The starting design is a 120-residue nanobody set against a bacterial peroxidase, or possibly one domain of it.

Target sequence: MLKDAASAPLAAPELALIRYSQDLTRDPAGSSGTRVEALRASGFDDAAILAATEITAYFNFVNRIAHGLGVELEGDPS

Starting nanobody, numbered sequentially: QVQLVESGGGLVQPGGSLRLSCAASGFTLSRYLASWVRQAPGEGFEWVSSIFGLGITLDGDSAKGRFTTSRDDAKNTLYLQMSNLQPEDTGVYYCATRNLDSDTPEYDSWGQGTQVTVSS

Co-folded model of the target and the binder:
């Protein structure tokens, strides 16, 4: 009934992860130093920064295969 | 049908422990940013923790040193192990998920929440 749950914003570290992933996806040749430092400023240590980079690269790899072959991958019902 | 169902809440004395579960169905939990978010009576939402990728966690200030977030991919279930609970931890605990590719600043899905009450 209450709208509180539906309107809750993402926390700053969660937003930093998403922004990093989207920026790296959209402009991989962009300023890596700036994007890495934004993650670090949000509390990511070196292991977490590497993990954020790896998961981004993984999704890009999987998405390029899916789009290139015209197929849907597991976990996407459409 | 995407669904998140929390369980494991209850009444506990200060210093006690609880383990919360969030069973996901209709999607693969490990593909998402999965978070615990809580709301104390009359308060806004407070981020507790998140897990993503192969098990990397991000902890909010309230979780550090006391709460451990984990995910069992075989059961498609998110967990929050809480220890040394205090009255300030009282509230409704929600699991929420977010697609990493989405442009919106909000979680995609929420559970109904499970009540945790810490009282002597």
């Amino acid at each position: 009934m209450l709208k509180d749950a539906a309107s809750a914003p993402l926390a700053a570290p969660e937003l930093a992860l998403i922004r990093y992933s989207q920026d790296l996806t959209r402009d991989p040749a962009g300023s890596s130093g700036t994007r890495v430092e934004a993650l670090r400023a949000s509390g990511f240590d070196d292991a977490a920064i590497l993990a954020a980079t790896e998961i981004t690269a993984y999704f890009n790899f999987v998405n390029r295969i899916a789009h290139g072959l015209g197929v849907e991958l597991e976990g996407d019902p459409s | 049908q995407v669904q998140l169902v929390e369980s494991g809440g209850g009444l506990v004395q200060p210093g006690g422990s609880l383990r919360l579960s969030c069973a996901a169905s209709g999607f693969t939990l490990s593909r998402y940013l999965a978070s615990w978010v809580r709301q104390a009576p009359g308060e806004g939402f407070e981020w507790v923790s998140s897990i993503f990728g192969l098990g990397i966690t991000l902890d909010g200030d309230s979780a550090k040193g006391r709460f451990t977030t984990s995910r069992d991919d075989a059961k498609n279930t998110l967990y929050l192990q809480m220890s040394n609970l205090q009255p300030e931890d009282t509230g409704v605990y929600y699991c929420a998920t977010r697609n990493l590719d989405s442009d919106t600043p909000e979680y995609d899905s929420w559970g109904q929440g499970t009540q945790v009450t810490v009282s002597s």

The nanobody sits on a largely helical surface. Its Ser35, Trp47, Ser50 and Tyr107 hydrogen-bond to target Glu14, while CDR2 rests on a hydrophobic patch that includes target Leu17, Phe44 and Ile55. In CDR3, Asp103 forms a salt bridge with target Arg26.

Every structure and effect here comes from computational prediction, and none is measured. Each trial mutates the incumbent, the best nanobody so far.

## Trial 1: positions 58 and 102

The p.Leu58Thr and p.Ser102Gly variant is predicted to bind worse than the incumbent. In CDR2, Leu58 packs against target Pro13 and Phe44, while in CDR3, Ser102 hydrogen-bonds through its backbone to target Gln22. Threonine offers less nonpolar surface and glycine may loosen the loop, but the variant has no reliable pose to confirm either.

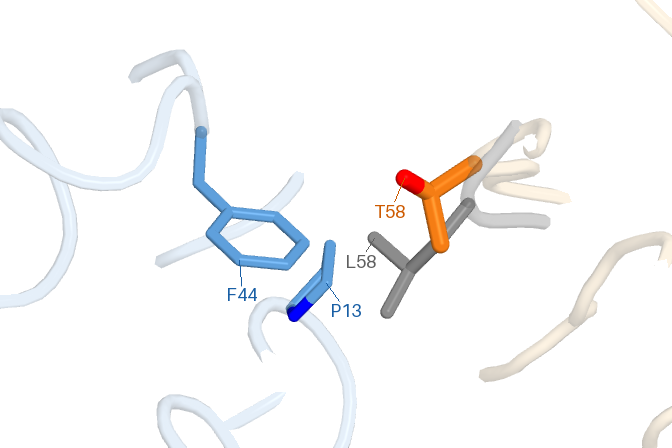
p.Leu58Thr beside target Pro13 and Phe44, with the old side chain gray, the new one orange and target residues blue. Only one of the repeated predictions is pictured each time, with dashes for its possible hydrogen bonds; some don't hold up in repeat predictions, and the text doesn't count them.

## Trial 2: positions 53 and 107

p.Gly53Tyr with p.Tyr107Phe: a far worse binder, by prediction. Gly53 only grazes target Ile55, whereas Tyr107 packs on target Leu10 and Glu14 and hydrogen-bonds to the latter. Phenylalanine lacks the hydroxyl for that bond, and tyrosine may crowd position 53. The variant's placement is too uncertain to tell.

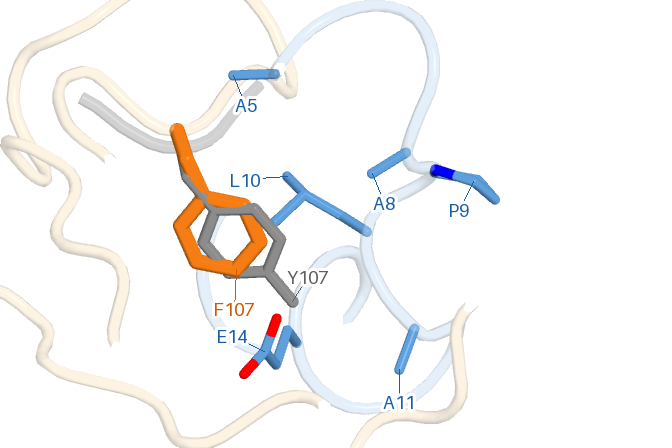
p.Tyr107Phe near target Leu10, Ala11 and Glu14.

## Trial 3: positions 100 and 102

With p.Leu100Ser and p.Ser102Tyr, the nanobody is expected to be a poorer binder. Leu100 in CDR3 lies against target Leu17, Ile55 and Phe59, a greasy surface that small, polar serine probably covers badly. No dependable pose emerges, so the effect of tyrosine at 102 is unclear.

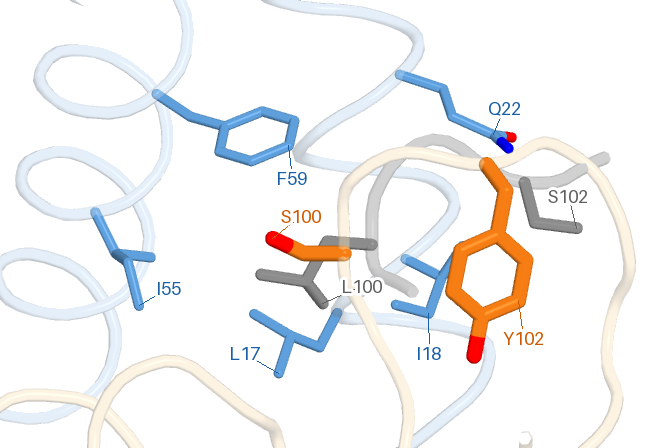
p.Leu100Ser and p.Ser102Tyr with target Leu17, Gln22, Ile55 and Phe59.

## Trial 4: positions 58 and 101

The model estimates that p.Leu58Phe with p.Asp101Arg diminishes binding. A rigid ring replaces the leucine against target Pro13 and Phe44, and a long cation replaces the aspartate that hydrogen-bonds to target Asn63. Either could fit poorly, but the model cannot place this variant convincingly.

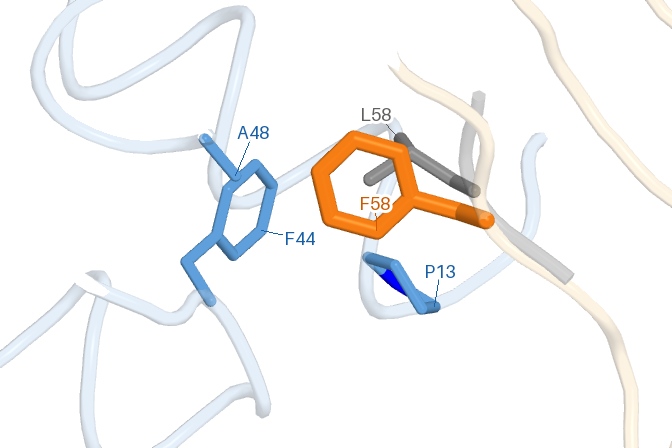
p.Leu58Phe beside target Pro13, Phe44 and Ala48.

## Trial 5: positions 56 and 106

The p.Ile56Met and p.Glu106Tyr variant is predicted to bind better than the incumbent. Met56 keeps isoleucine's contacts with target Ala48 and Ala51 and adds Ala47. Glu106 only skims the target's N-terminal loop, but Tyr106 packs along that loop's Ser7, Ala8 and Pro9.

The added packing plausibly outweighs the loss of Leu100's contact with target Leu17 and Asp101's bond to target Asn63. Both mutations carry forward.

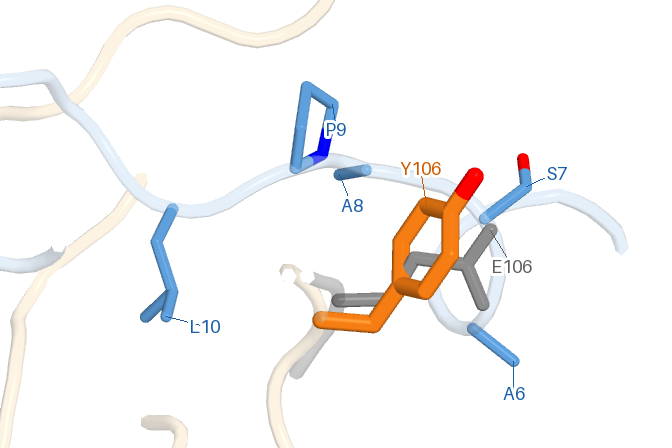
p.Glu106Tyr alongside target Ser7, Ala8 and Pro9.

## Trial 6: positions 54 and 100

p.Leu54Ile with p.Leu100Ile: a better predicted binder. Leu54 has no stable contact, whereas Ile54 packs on target Ile55. Position 100 trades target Ile55 for Phe59 and gains a backbone hydrogen bond to target Gln22.

Nearby, the nanobody's Leu33 picks up target Ile18, and its Phe52 exchanges target Ala51 and Ala52 for Phe59. Branching closer to the backbone may reshape the fit while keeping both sites hydrophobic. This pair also joins the incumbent.

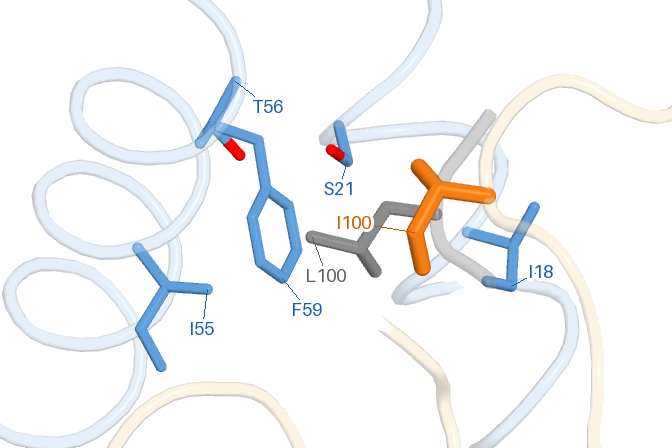
p.Leu100Ile among target Ile18, Ile55 and Phe59.

## Trial 7: positions 56 and 106

With p.Met56Ile and p.Tyr106Arg, the modelled binding is poorer. The incumbent's Met56 now spans target Leu17, Phe44, Ala48, Ala51, Ala52 and Ile55, of which isoleucine retains only Leu17 and Ala52. Arg106 merely brushes the target loop that tyrosine covers. A flexible thioether and a flat ring seem better suited to these surfaces.

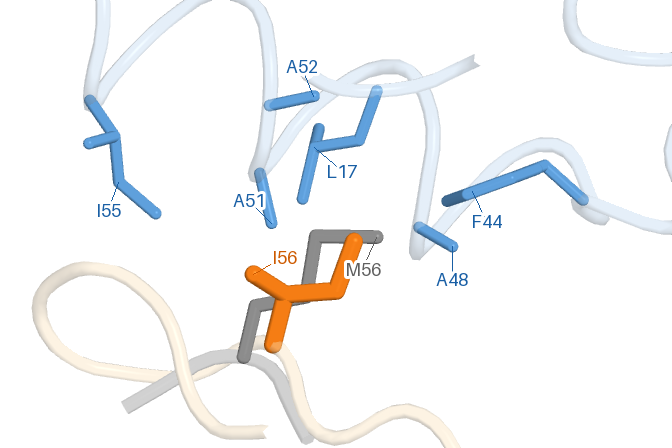
p.Met56Ile amid target Leu17, Phe44, Ala52 and Ile55.

## Trial 8: positions 26 and 35

The model estimates that p.Gly26Glu with p.Ser35Gly weakens binding. In CDR1, Gly26 lies at the fringe of the target's C-terminal loop, and glutamate finds no lasting partner there. Gly35 gives up serine's hydrogen bond to target Glu14. That is a plausible cost, since an enclosed carboxylate needs hydrogen-bond donors.

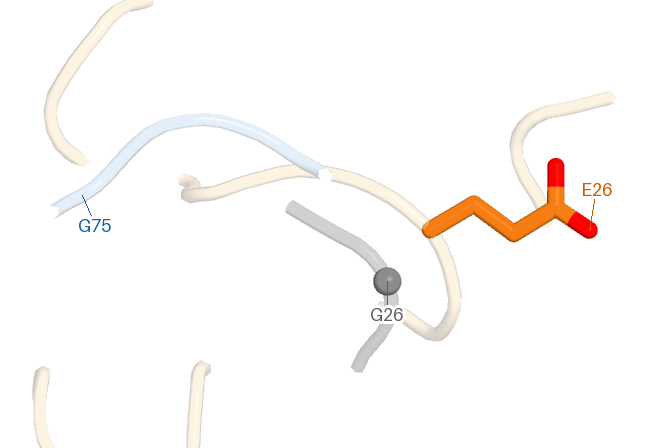
p.Gly26Glu near target Gly75.

## Trial 9: positions 56 and 106

The p.Met56Ile and p.Tyr106Glu variant is predicted to bind worse than the incumbent. With both starting residues restored, Ile56 reaches only target Ala47, Ala48 and Ala51, and Glu106 hardly engages the N-terminal loop. The pose also shifts, and Phe52 leaves target Ile55. This supports the methionine and tyrosine as a pair without dividing the credit.

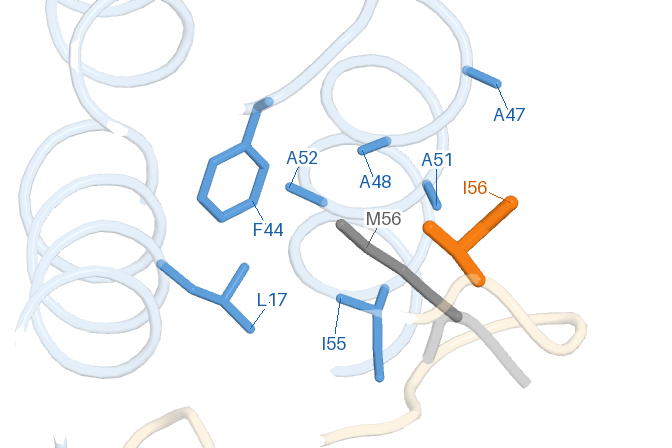
p.Met56Ile with target Leu17, Phe44, Ala47, Ala48 and Ala51.

## Trial 10: positions 33 and 107

p.Leu33Phe with p.Tyr107Ser: a much worse predicted binder. Leu33 in CDR1 packs on target Glu14 and Ile18, where a ring may be too bulky. Serine keeps a hydroxyl but is probably too short to reach target Glu14 as Tyr107 does. Without a trustworthy pose, both explanations remain tentative.

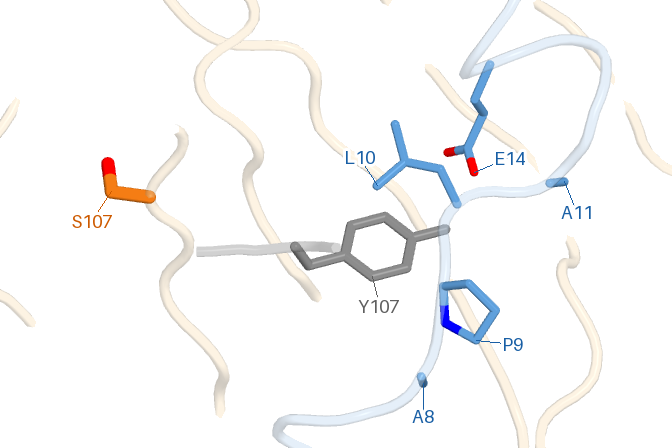
p.Tyr107Ser laid onto the incumbent's pose, near target Leu10 and Glu14.

## Trial 11: positions 56 and 103

With p.Met56Ile and p.Asp103Pro, the nanobody is expected to bind far more poorly. Ile56 touches only target Ala51 and Ile55. Asp103 makes a salt bridge with target Arg26 and a backbone hydrogen bond to target Arg19, and proline keeps neither. Losing the charge while constraining the backbone may compound the reduced packing.

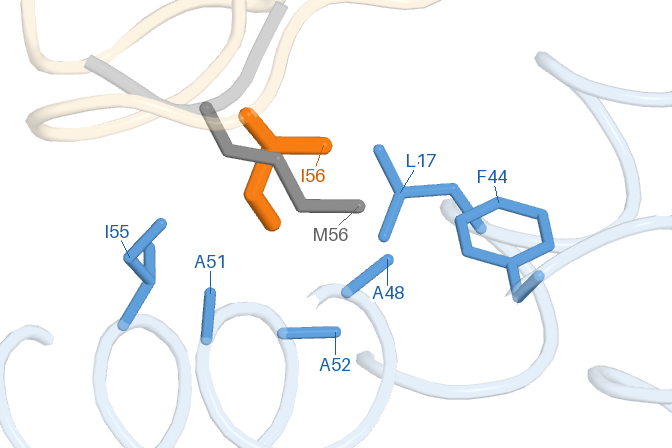
p.Met56Ile with target Leu17, Phe44, Ala51 and Ile55.

## Trial 12: positions 33 and 103

The model estimates that p.Leu33Met with p.Asp103Gln sharply reduces binding. Met33 stays on target Glu14 but swaps Ile18 for Leu10. Gln103 still hydrogen-bonds to target Arg26, though a neutral amide cannot form a salt bridge. The nanobody's Phe52 and Met56 also lose contacts, suggesting that the disturbance spreads into CDR2.

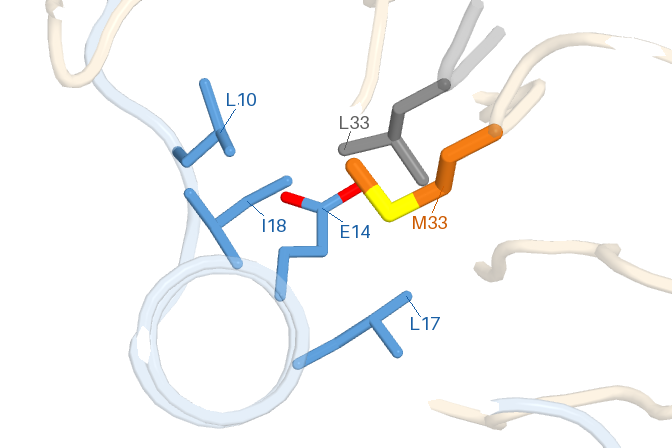
p.Leu33Met among target Leu10, Glu14, Leu17 and Ile18.

## Trial 13: positions 28 and 107

The p.Thr28Arg and p.Tyr107Leu variant is predicted to bind worse than the incumbent. Thr28 lightly touches target Glu74 and Gly75, and arginine makes no steady contact despite the nearby acid. Leu107 loses tyrosine's packing on target Leu10 and Glu14, along with its hydrogen bond. Hydrophobicity alone seems insufficient at 107.

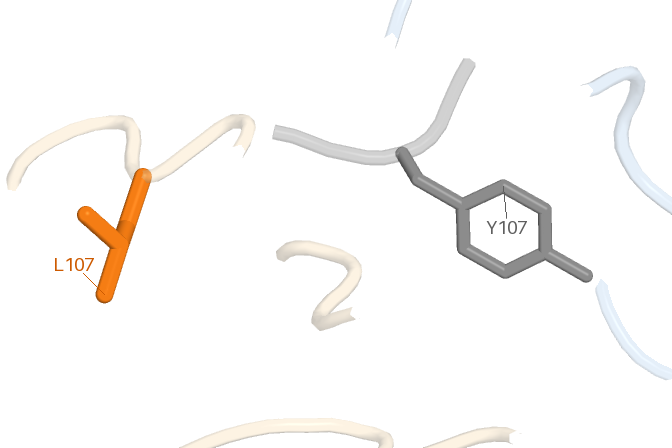
p.Tyr107Leu with the old binder laid onto the new pose and no target residue close enough to draw.

## Trial 14: positions 33 and 58

p.Leu33Val with p.Leu58Tyr: a far worse binder, by prediction. Valine shortens the side chain against target Glu14 and Ile18, while tyrosine enlarges the one now against target Glu14, Leu17 and Phe44. No credible pose results. With earlier substitutions at both sites, this hints that leucine's particular shape matters.

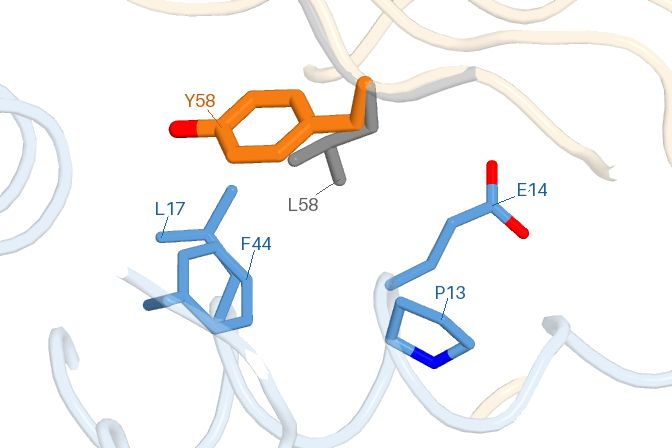
p.Leu58Tyr laid onto the incumbent's pose, beside target Pro13, Glu14, Leu17 and Phe44.

## Trial 15: positions 53 and 102

With p.Gly53Leu and p.Ser102Val, the nanobody is expected to be a better binder. Leu53 packs on target Ile55 and Phe59, which glycine scarcely reaches, perhaps filling a space that suits an aliphatic chain better than the tyrosine tried earlier. Val102 preserves the backbone hydrogen bond to target Gln22.

Elsewhere, the nanobody's Arg31 gains packing on target Phe59 and a salt bridge with target Asp76, while its Phe52 exchanges target Phe59 for Ser21. Both mutations carry forward, with their separate shares unknown.

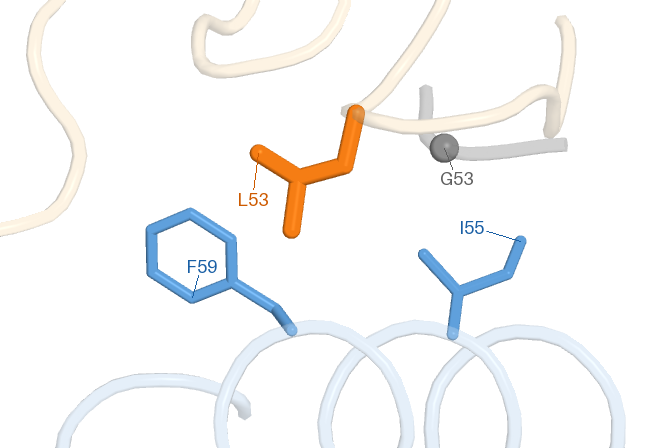
p.Gly53Leu beside target Ile55 and Phe59.

## Trial 16: positions 31 and 33

The model estimates that p.Arg31Gln with p.Leu33Trp greatly diminishes binding. Arg31 in CDR1 packs on target Phe59 and Leu73, hydrogen-bonds to target Asn63 and pairs with target Asp76. Glutamine lacks its charge and reach, and tryptophan may overfill Leu33's site. The variant's pose is too uncertain to check this.

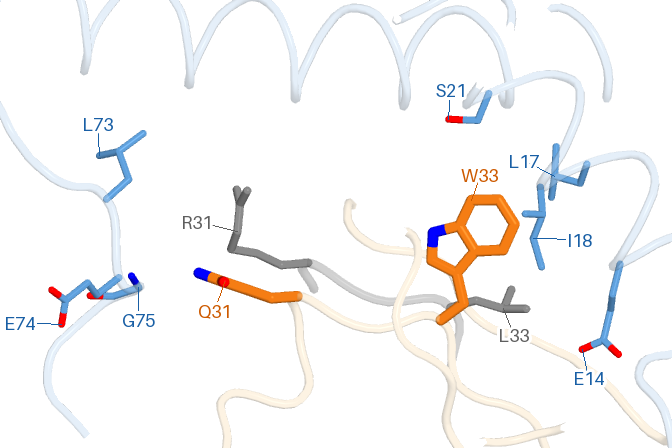
p.Arg31Gln and p.Leu33Trp with target Glu14, Ile18, Leu73 and Glu74.

## Trial 17: positions 31 and 103

The p.Arg31Asp and p.Asp103Ile variant is predicted to bind far worse than the incumbent. Asp31 retains only a glancing contact with target Phe59 and brings negative charge toward an acidic loop. Ile103 packs on target Arg19 and Gln22 but cannot pair with Arg26. The new packing apparently fails to compensate for the lost salt bridges.

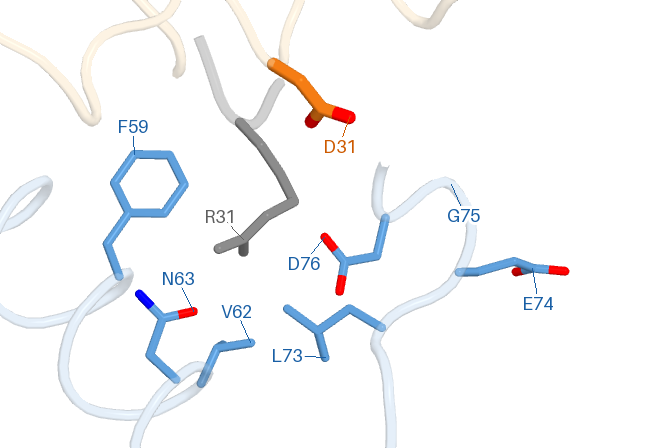
p.Arg31Asp near target Phe59, Asn63, Leu73 and Asp76.

## Trial 18: positions 54 and 99

p.Ile54Val with p.Asn99Thr: a much worse predicted binder. Valine keeps target Ile55 but loses Tyr58. In CDR3, Thr99 gives up asparagine's contact with target Pro77 and only grazes target Ile18.

Asp103 gains a salt bridge with target Arg19, but Thr28 loses its bond to the backbone of target Glu74, and Arg31 lets go of target Phe59 and Asn63. These indirect losses may explain why such modest substitutions cost so much.

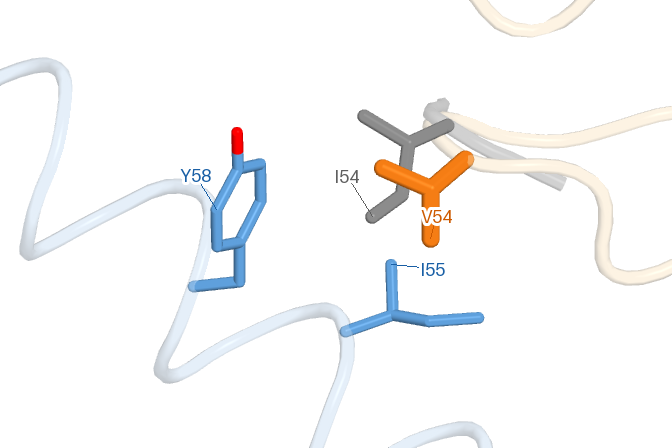
p.Ile54Val beside target Ile55 and Tyr58.

## Trial 19: positions 32 and 98

With p.Tyr32Gln and p.Arg98Asp, the modelled binding is far poorer. Tyr32 in CDR1 has only marginal contact with target Gly75, and Arg98 in CDR3 packs on target Leu10. Aspartate shortens that side chain and reverses its charge, but the variant has no reliable pose, and these sparse contacts do not explain so large a drop.

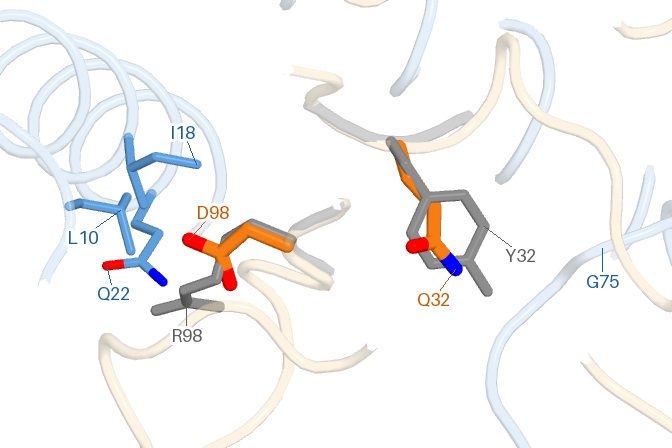
p.Tyr32Gln and p.Arg98Asp laid onto the incumbent's pose, with target Leu10, Ile18, Gln22 and Gly75.

## The final design and what the target wants

The best design comes from trial 15 and carries p.Gly53Leu, p.Leu54Ile, p.Ile56Met, p.Leu100Ile, p.Ser102Val and p.Glu106Tyr. It is predicted to bind far better than the starting nanobody, with moderate confidence in the interface.

Final sequence: QVQLVESGGGLVQPGGSLRLSCAASGFTLSRYLASWVRQAPGEGFEWVSSIFLIGMTLDGDSAKGRFTTSRDDAKNTLYLQMSNLQPEDTGVYYCATRNIDVDTPYYDSWGQGTQVTVSS

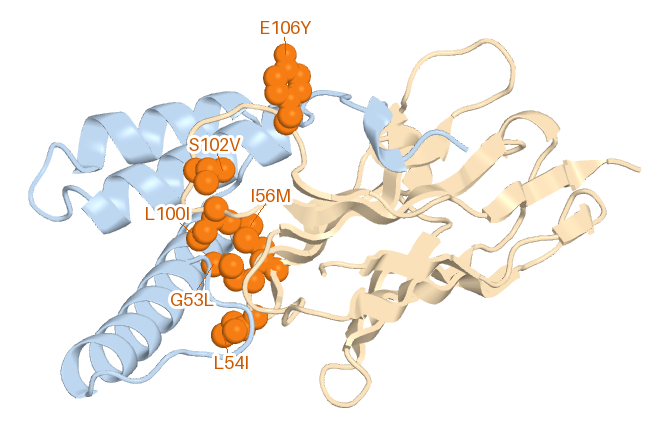
The final complex, with the target pale blue, the nanobody pale orange and side chains that differ from the start as orange spheres.

Because mutations come in pairs, individual preferences are inferences. The predictions favor hydrophobic coverage of target Leu17, Phe44, Ile55 and Phe59, supplied by the nanobody's Phe52, Leu53, Ile54, Met56, Leu58 and Ile100. They also favor a tyrosine at 106 along the target's N-terminal loop, and accept valine at 102, where the backbone makes the bond.

The favored polar anchors are the nanobody's Ser35, Trp47, Ser50 and Tyr107 around target Glu14, its positive Arg31 facing target Asp76, and its negative Asp103 facing target Arg26. The predictions argue against removing those donors or charges, reshaping Leu33 or Leu58, or shortening the side chains at 54, 56 and 98.